Interviewer: The target is a ubiquitin-like domain-containing protein from Bilateria, possibly a single domain of it: QINLKLILVSGKTKEFLFYPSDCVGVITQHVYENWPSGWSDEVLPPRNILRLIYQGRFLHGNVTLGALHLHPGSTTVMHLVMREQLPEPNYQGLV

The starting minibinder is: SREEVVRAMLELGEELAKEYGLEPSEEFMRRVLRMVENNEEGVSEEEAKILLKAIVLQMKYEAEQ

The two are predicted to dock like this:
């Protein structure tokens, strides 16, 4: 299993174990369904869309941990953000 | 435009570095530029702020290792 250390924008962290076959969509759903008690003061809005940031980019939901060449037995840091809905990247969002 | 996005991200990155008590370092600026390269499809201003904050948090995490 691969150890992910997730860091919130607030700076809070929590570690989770996943398999290399797990995609980002599965990971974010699992974290949403198993929200750590230490994050209880974070707002978790209904049907919120969680996103992962790794190496300076948002990860697509279909990306697996295996596709990122992550190794069991080491800790990988990713940043977890909460978004209600994200627009398509092709739109200019800098207005 | 891409040029405007790069300029905006560098300005925000500089402000965030100062907010966390960090001088704008060559390494921080390099990571900001790499972030821009890795997001060729473009990002919203809100997404850019989140990505920049993530760079700062990552560098603080690395300093603790």
């Amino acid at each position: 299993q691969i150890n992910l250390k997730l860091i919130l924008v607030s700076g809070k962290t929590k570690e989770f174990l996943f398999y290399p076959s797990d995609c980002v969509g599965v990971i974010t759903q699992h974290v949403y369904e198993n929200w750590p008690s230490g994050w209880s003061d974070e707002v978790l809005p209904p049907r919120n869309i969680l996103r992962l940031i790794y190496q300076g980019r948002f990860l697509h939901g279909n990306v697996t941990l295996g596709a990122l060449h992550l190794h069991p037995g080491s800790t990988t840091v990713m940043h977890l953000v909460m978004r209600e809905q994200l627009p398509e990247p092709n739109y200019q969002g800098l207005v | 435009s891409r040029e405007e996005v790069v300029r905006a991200m560098l300005e925000l990155g500089e402000e965030l570095a100062k907010e966390y008590g960090l001088e704008p370092s060559e390494e921080f600026m390099r990571r900001v530029l790499r972030m821009v390269e890795n997001n060729e499809e473009g990002v919203s201003e809100e997404e850019a702020k989140i990505l920049l904050k993530a760079i700062v948090l990552q560098m603080k995490y690395e300093a603790e290792q």

Designer: All structures and binding effects here are computed predictions, not measurements.

Interviewer: What happens when the binder's Tyr61 is mutated to Arg?

Designer: The calculation strongly disfavors it. Tyr61, on the binder's third helix, rests against Lys5 and Ile7 on a target strand. With Arg, no reliable binding arrangement emerges. Losing the aromatic surface and bringing a positive charge near that lysine could both contribute.

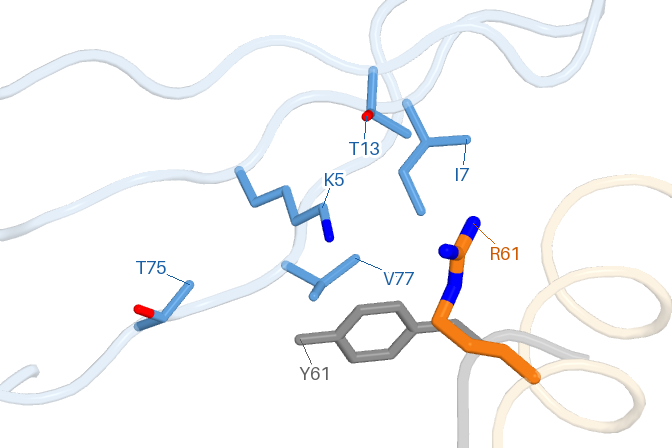
Tyr61 to Arg, overlaid on the parent's pose near target Lys5 and Ile7, with the old side chain gray, the new one orange and target residues blue. Here and below, any dashes link polar atoms that lie close in one sampled model; the discussion ignores those that don't recur across predictions.

Interviewer: And Ile50 to Leu, on the same helix?

Designer: That variant is expected to be a much stronger binder, and it becomes the parent sequence. Both side chains touch the target's Phe58 and Val81, but the binder's pose shifts. Leucine branches farther from the backbone than isoleucine, which may let it settle better on this hydrophobic patch. It also tends to suit helices better.

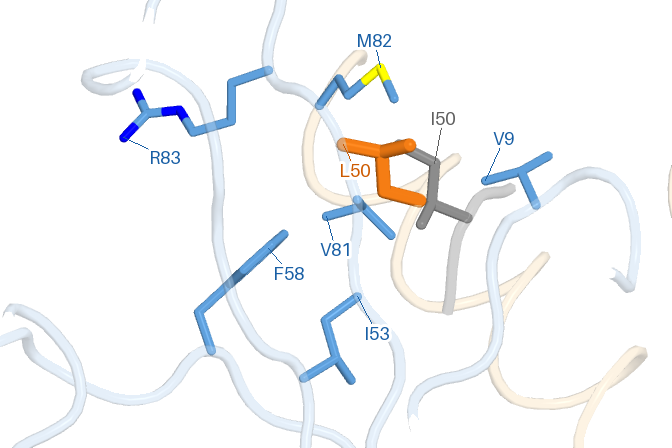
Ile50 to Leu, with target Ile53, Phe58 and Val81.

Interviewer: What about Ala54 to His?

Designer: It is expected to hurt badly, so Ala54 stays. The alanine's methyl group sits against the target's Ile53 and His79, whereas the histidine variant cannot be placed with confidence. I infer that there is too little room for a ring where the third helix meets these strands.

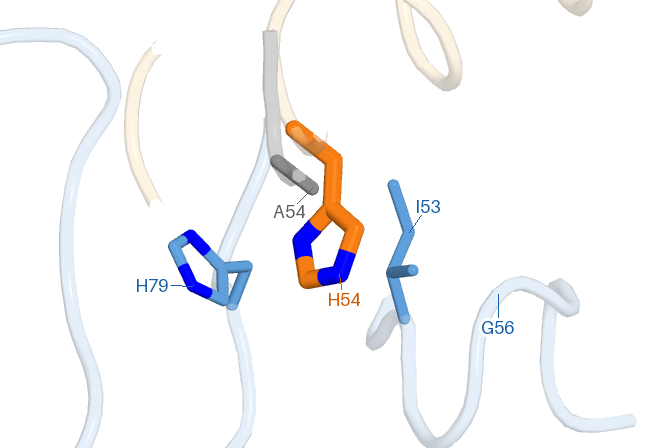
Ala54 to His, with target Ile53, Gly56 and His79.

Interviewer: How do Gln58 to Thr and Tyr61 to Gln fare together?

Designer: The pair is heavily disfavored by the calculation and is dropped. Thr58 keeps the hydrogen bond to the target's His79, and binder Asn38 gains contact with target Arg57. But where Tyr61 covers the target's Lys5, Ile7 and Val77, glutamine reaches only Lys5. That lost hydrophobic contact is a plausible cause, though the mutations aren't separated.

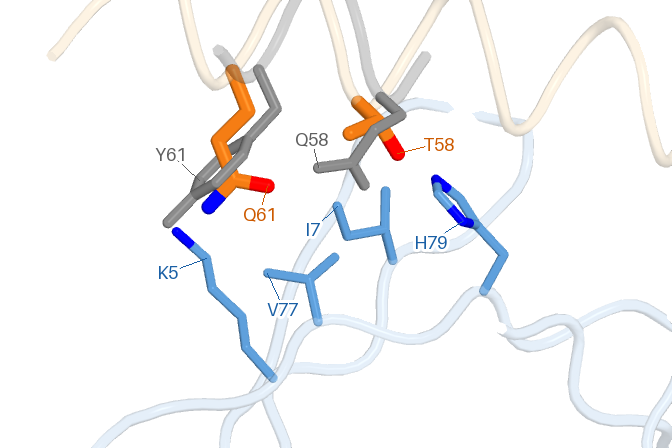
Gln58 to Thr and Tyr61 to Gln, with target Lys5, Ile7, Val77 and His79.

Interviewer: What does Ala48 to Val do?

Designer: It gives a weaker predicted binder, and the parent sequence stands. Neither residue consistently touches the target, so contacts don't explain this. Valine's branching next to the backbone may be less comfortable in the third helix than alanine.

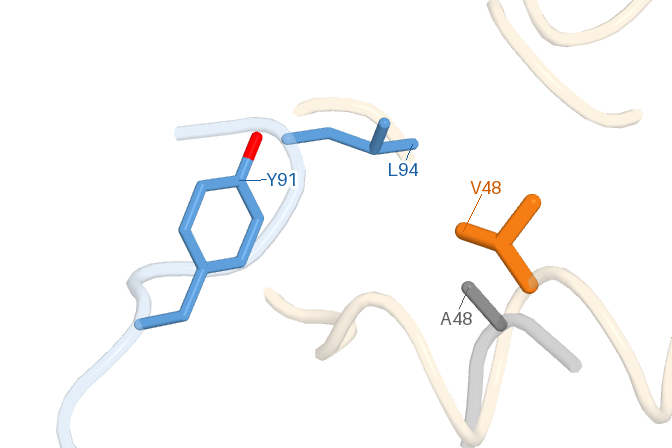
Ala48 to Val, with target Tyr91 and Leu94.

Interviewer: Take Glu41 to Asn with Leu57 to Tyr.

Designer: Together they are expected to hurt a great deal, and neither is kept. Binder position 41, in a loop, has no stable target contact either way. Leu57 leans on the target's Val9, while tyrosine spreads across Val9, Ser10 and Gly11 and hydrogen-bonds to the Val9 backbone. Extra contact need not mean a better fit: the ring may crowd this target loop, although Asn41 could share the blame.

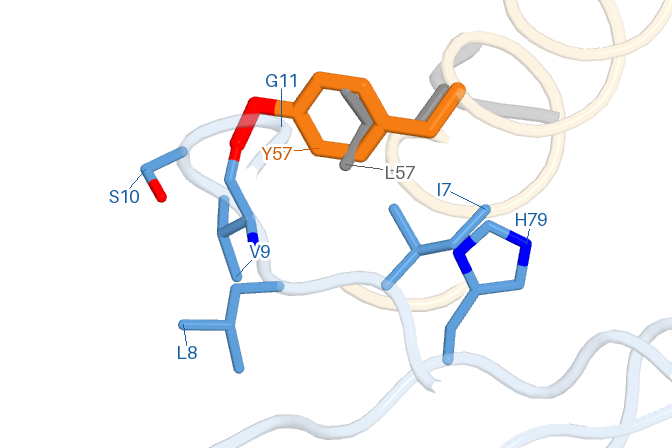
Leu57 to Tyr, with target Val9, Ser10 and Gly11.

Interviewer: And Gln58 to Arg alone?

Designer: The calculation disfavors it by a wide margin, so glutamine remains. Gln58 hydrogen-bonds to the target's His79, and arginine gives that up to lie against Val77. A long, charged side chain seems a poor substitute for the neutral amide here.

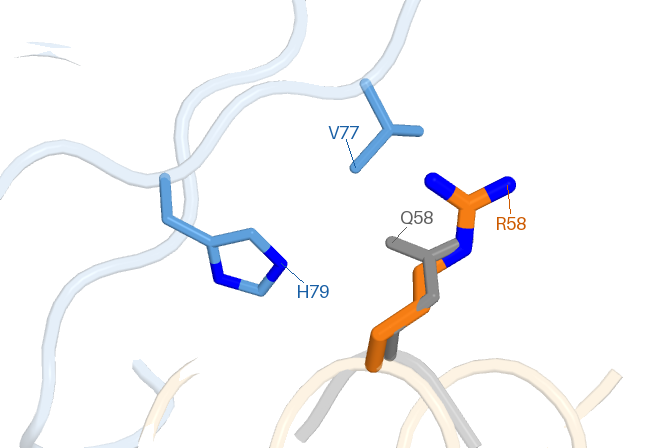
Gln58 to Arg, with target Val77 and His79.

Interviewer: What about Glu45 to Asn, with Leu50 back to Ile?

Designer: A far weaker binder is expected, and the variant is set aside. Binder position 45 makes no lasting target contact with either residue, and Ile50 touches the same target Phe58 and Val81 as leucine. The result agrees with the earlier preference for leucine, though Asn45 may add a cost of its own.

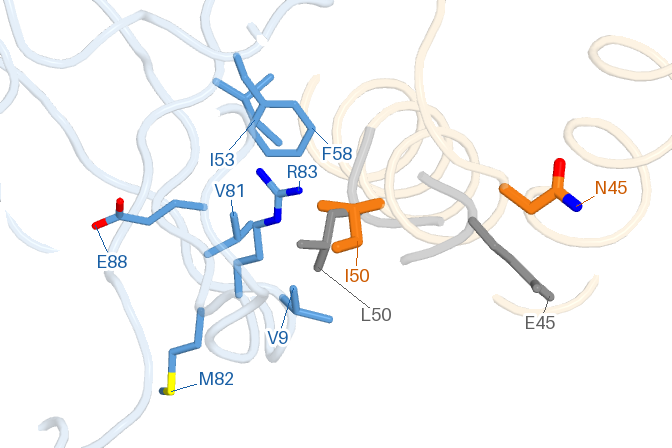
Leu50 to Ile and Glu45 to Asn, with target Phe58, Val81 and Glu88.

Interviewer: How does Val5 to Ala fare, in the binder's first helix?

Designer: The calculation is essentially indifferent, and the parent sequence is unchanged. Val5 has no regular contact with the target, and alanine only grazes Leu94 in the target's tail, apparently too lightly to matter.

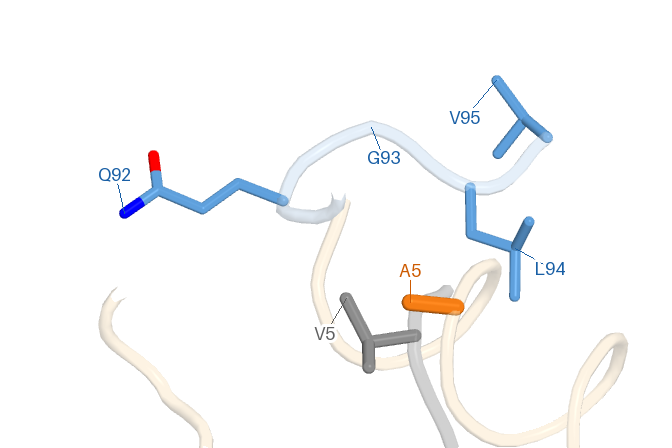
Val5 to Ala, with target Gly93, Leu94 and Val95.

Interviewer: And Leu51 to Phe?

Designer: This mutation is expected to hurt severely and is discarded. Leu51, on the third helix, nestles among the target's Ile53, Arg57 and Phe58. Phenylalanine leaves the binder without a trustworthy pose. Being hydrophobic is evidently not enough, perhaps because the larger, rigid ring cannot fit that space.

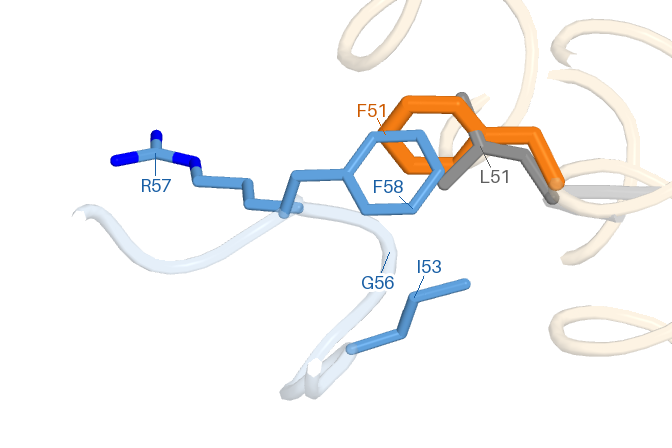
Leu51 to Phe, with target Ile53, Arg57 and Phe58.

Interviewer: What comes of Glu47 to Gly plus Leu50 to Met?

Designer: The combination is sharply disfavored by the calculation and goes no further. Glu47 forms salt bridges with the target's Arg51 and Arg83 and lies against its Phe58, whereas glycine just brushes Phe58 and Arg83. Met50 keeps leucine's partners and adds Arg83. Losing the charge pairing and putting flexible glycine in a helix are likely costs, but methionine's own effect is unknown.

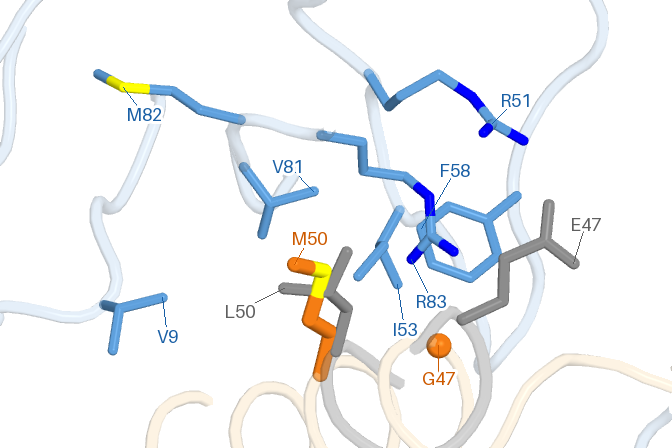
Glu47 to Gly and Leu50 to Met, with target Arg51, Phe58, Val81 and Arg83.

Interviewer: What about Val5 to Ile?

Designer: It is expected to neither help nor hurt much, so valine stays. Neither side chain holds a contact with the target. A salt bridge appears between binder Glu46 and target Arg83, without evident benefit. Position 5 seems to tolerate modest size changes in either direction.

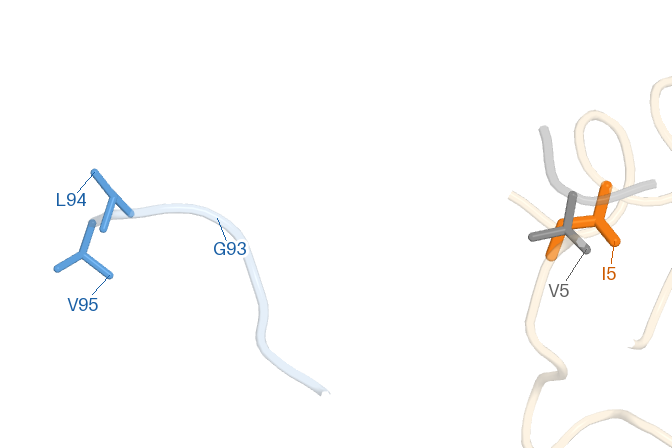
Val5 to Ile, with target Gly93, Leu94 and Val95.

Interviewer: How about Val43 to Met together with Leu57 to Val?

Designer: The calculation favors this variant, which becomes the parent sequence. Binder position 43, in a loop, has no persistent target contact before or after. Val57 keeps leucine's contact with the target's Val9 and adds His79, while binder Tyr61 loses touch with target Val77. A compact side chain may let the helix sit closer, though the gain belongs to the pair.

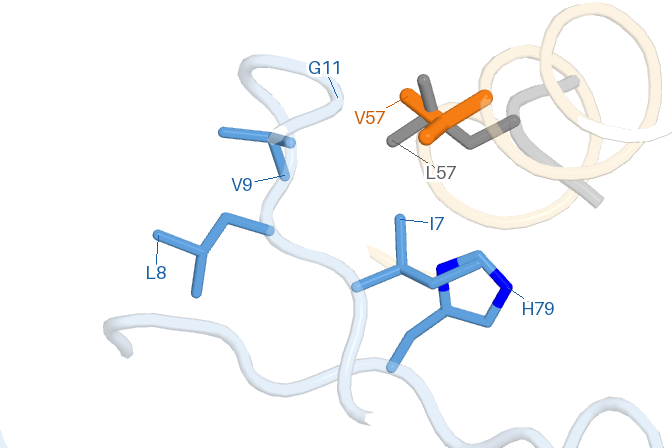
Leu57 to Val, with target Val9 and His79.

Interviewer: And Glu45 to Arg with Gln58 to Asp?

Designer: Expect a much weaker binder, so both are left behind. Binder position 45 still makes no steady contact. Asp58 keeps the hydrogen bond to the target's His79 and also presses against it, but binder Tyr61 loses its hydrogen bond and packing with target Lys5. The shorter, charged residue may unsettle that end of the helix, though Arg45 could matter too.

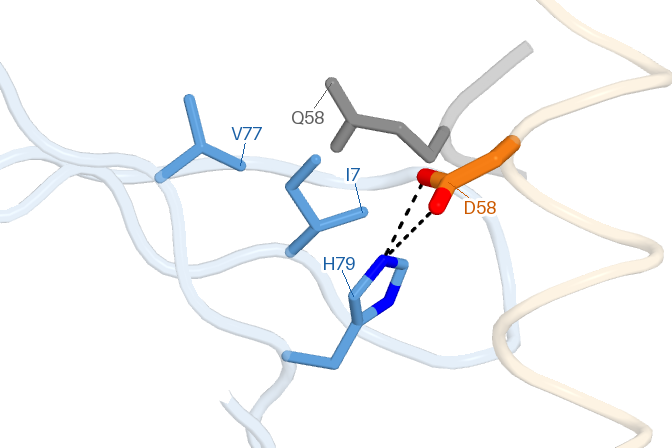
Gln58 to Asp, with target Ile7, Val77 and His79.

Interviewer: What happens with Met9 to Asn, Asn38 to Arg and Ser44 to Thr?

Designer: They are expected to help, and all three enter the parent sequence. Binder positions 9 and 44 don't reliably touch the target. Asn38, on the second helix, hydrogen-bonds to the target's Gln55 backbone and touches its Arg57. Arginine preserves both, adds packing against Gln55, and makes a backbone hydrogen bond with Arg57. Binder Met35 also gains contact with target Gly56. A fuller grip on this loop is a reasonable explanation, but no variant isolates Arg38.

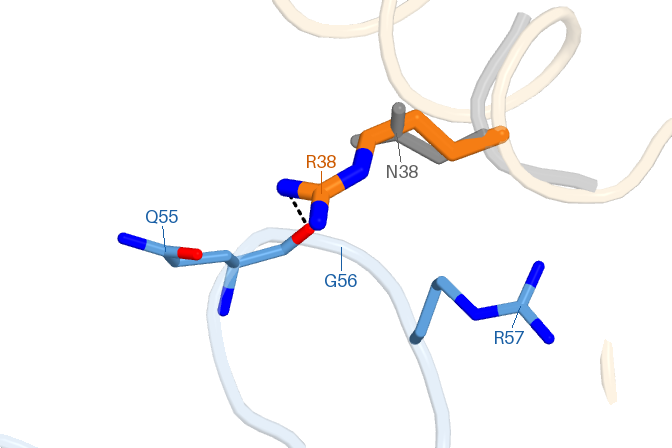
Asn38 to Arg, with target Gln55, Gly56 and Arg57.

Interviewer: What about Glu41 to Asp and Val57 to Pro?

Designer: The calculation disfavors them strongly, and neither is adopted. Glu41 now has a salt bridge to the target's Arg57, which the shorter aspartate loses. Pro57 keeps contact with target Val9 but not His79, and proline tends to disrupt helices. Despite some gains elsewhere, binder Tyr20 loses its hydrogen bond to the target's Val9 backbone, and Arg38 and Ala54 lose packing. Either mutation could be responsible.

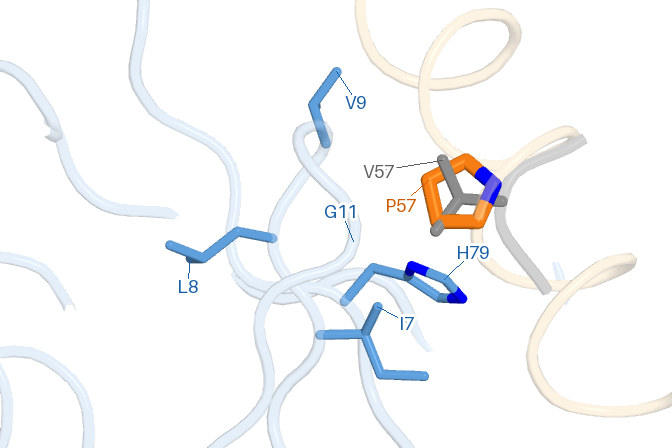
Val57 to Pro, with target Val9 and His79.

Interviewer: And Tyr20 to Met with Leu51 to Ser?

Designer: That is expected to be a far weaker binder, and the parent sequence holds. Methionine lacks the hydroxyl of Tyr20, and the first helix's hydrogen bond to the target's Val9 backbone disappears. Small, polar Ser51 touches target Phe58 but no longer Ile53 or Arg57, probably leaving a gap. Other contacts rearrange, with binder Leu50 coming off Phe58. The two mutations' shares can't be told apart.

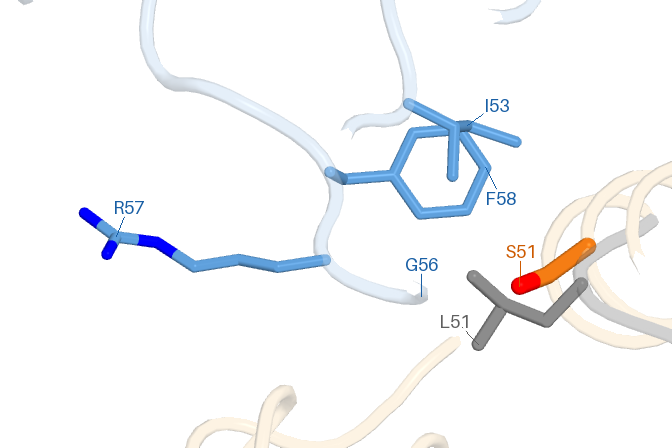
Leu51 to Ser, with target Ile53, Arg57 and Phe58.

Interviewer: How does Ala54 to Glu fare?

Designer: It is expected to hurt, and alanine is retained. Glutamate still touches the target's Ile53 and His79, but binder Tyr20 trades its hydrogen bond to target Val9 for simple packing, and binder Met35 leaves target Gly56. As with histidine, a larger residue seems to fit poorly, and partly burying a charge may add to the cost.

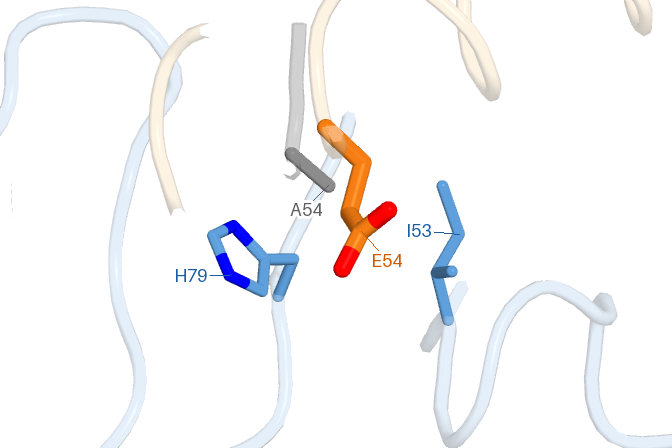
Ala54 to Glu, with target Ile53 and His79.

Interviewer: What about Glu46 to Met, Glu47 to Leu and Leu51 to Arg?

Designer: The trio is heavily disfavored by the calculation and is not kept. In the parent sequence, Glu46 hydrogen-bonds to the backbone of the target's Glu84, despite their like charges. Glu47 pairs with target Arg83, and Leu51 fills the space by target Ile53, Arg57 and Phe58. The variant has no dependable pose. Removing both acids and placing a positive charge beside the target's Arg57 could each contribute.

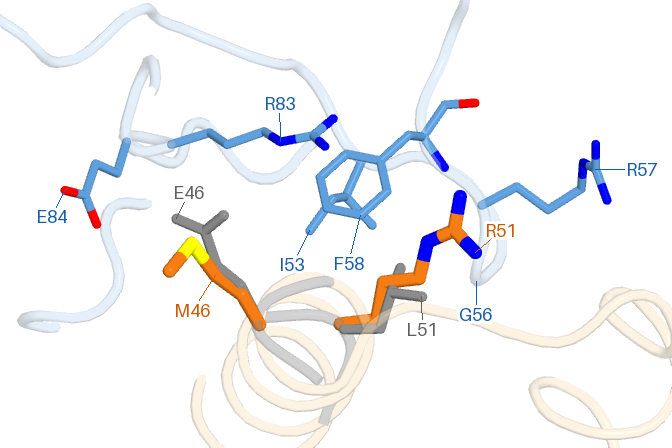
Leu51 to Arg and Glu46 to Met, overlaid on the parent's pose, with target Ile53, Arg57, Phe58, Arg83 and Glu84.

Interviewer: Which design comes out best overall?

Designer: The one carrying Met9 to Asn, Asn38 to Arg, Val43 to Met, Ser44 to Thr, Ile50 to Leu and Leu57 to Val. It is expected to be a much stronger binder than the start, and its interface is modeled with confidence: SREEVVRANLELGEELAKEYGLEPSEEFMRRVLRMVERNEEGMTEEEAKLLLKAIVVQMKYEAEQ

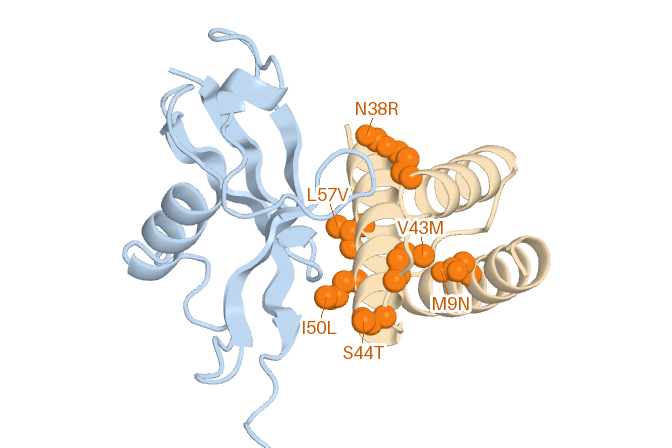
The final complex, with the target pale blue, the binder pale orange and side chains that differ from the start as orange spheres.

Interviewer: So what does this target want from a binder?

Designer: The predictions favor a helix laid along its strands, with closely fitted nonpolar side chains. The clearest preferences are Leu50 against the target's Phe58 and Val81, Leu51 among its Ile53, Arg57 and Phe58, and a small Ala54 by its Ile53 and His79. Farther along, they favor neutral Gln58 bonding to target His79 and aromatic Tyr61 over target Lys5 and Ile7.

Other preferences rest on combined mutations and are less certain. These are compact Val57 and hydrogen-bonding Tyr20 at the target's Val9, Arg38 along the target loop from Gln55 to Arg57, and acidic Glu41 and Glu47 facing target Arg57 and Arg83, respectively.

The predictions argue against bulk at binder positions 51 and 54, arginine at 58 or 61, and valine at 48. More tentatively, they discourage polar residues at 51, a ring at 57, and glycine or proline in the main binding helix. Throughout, they favor fit over simply adding contacts.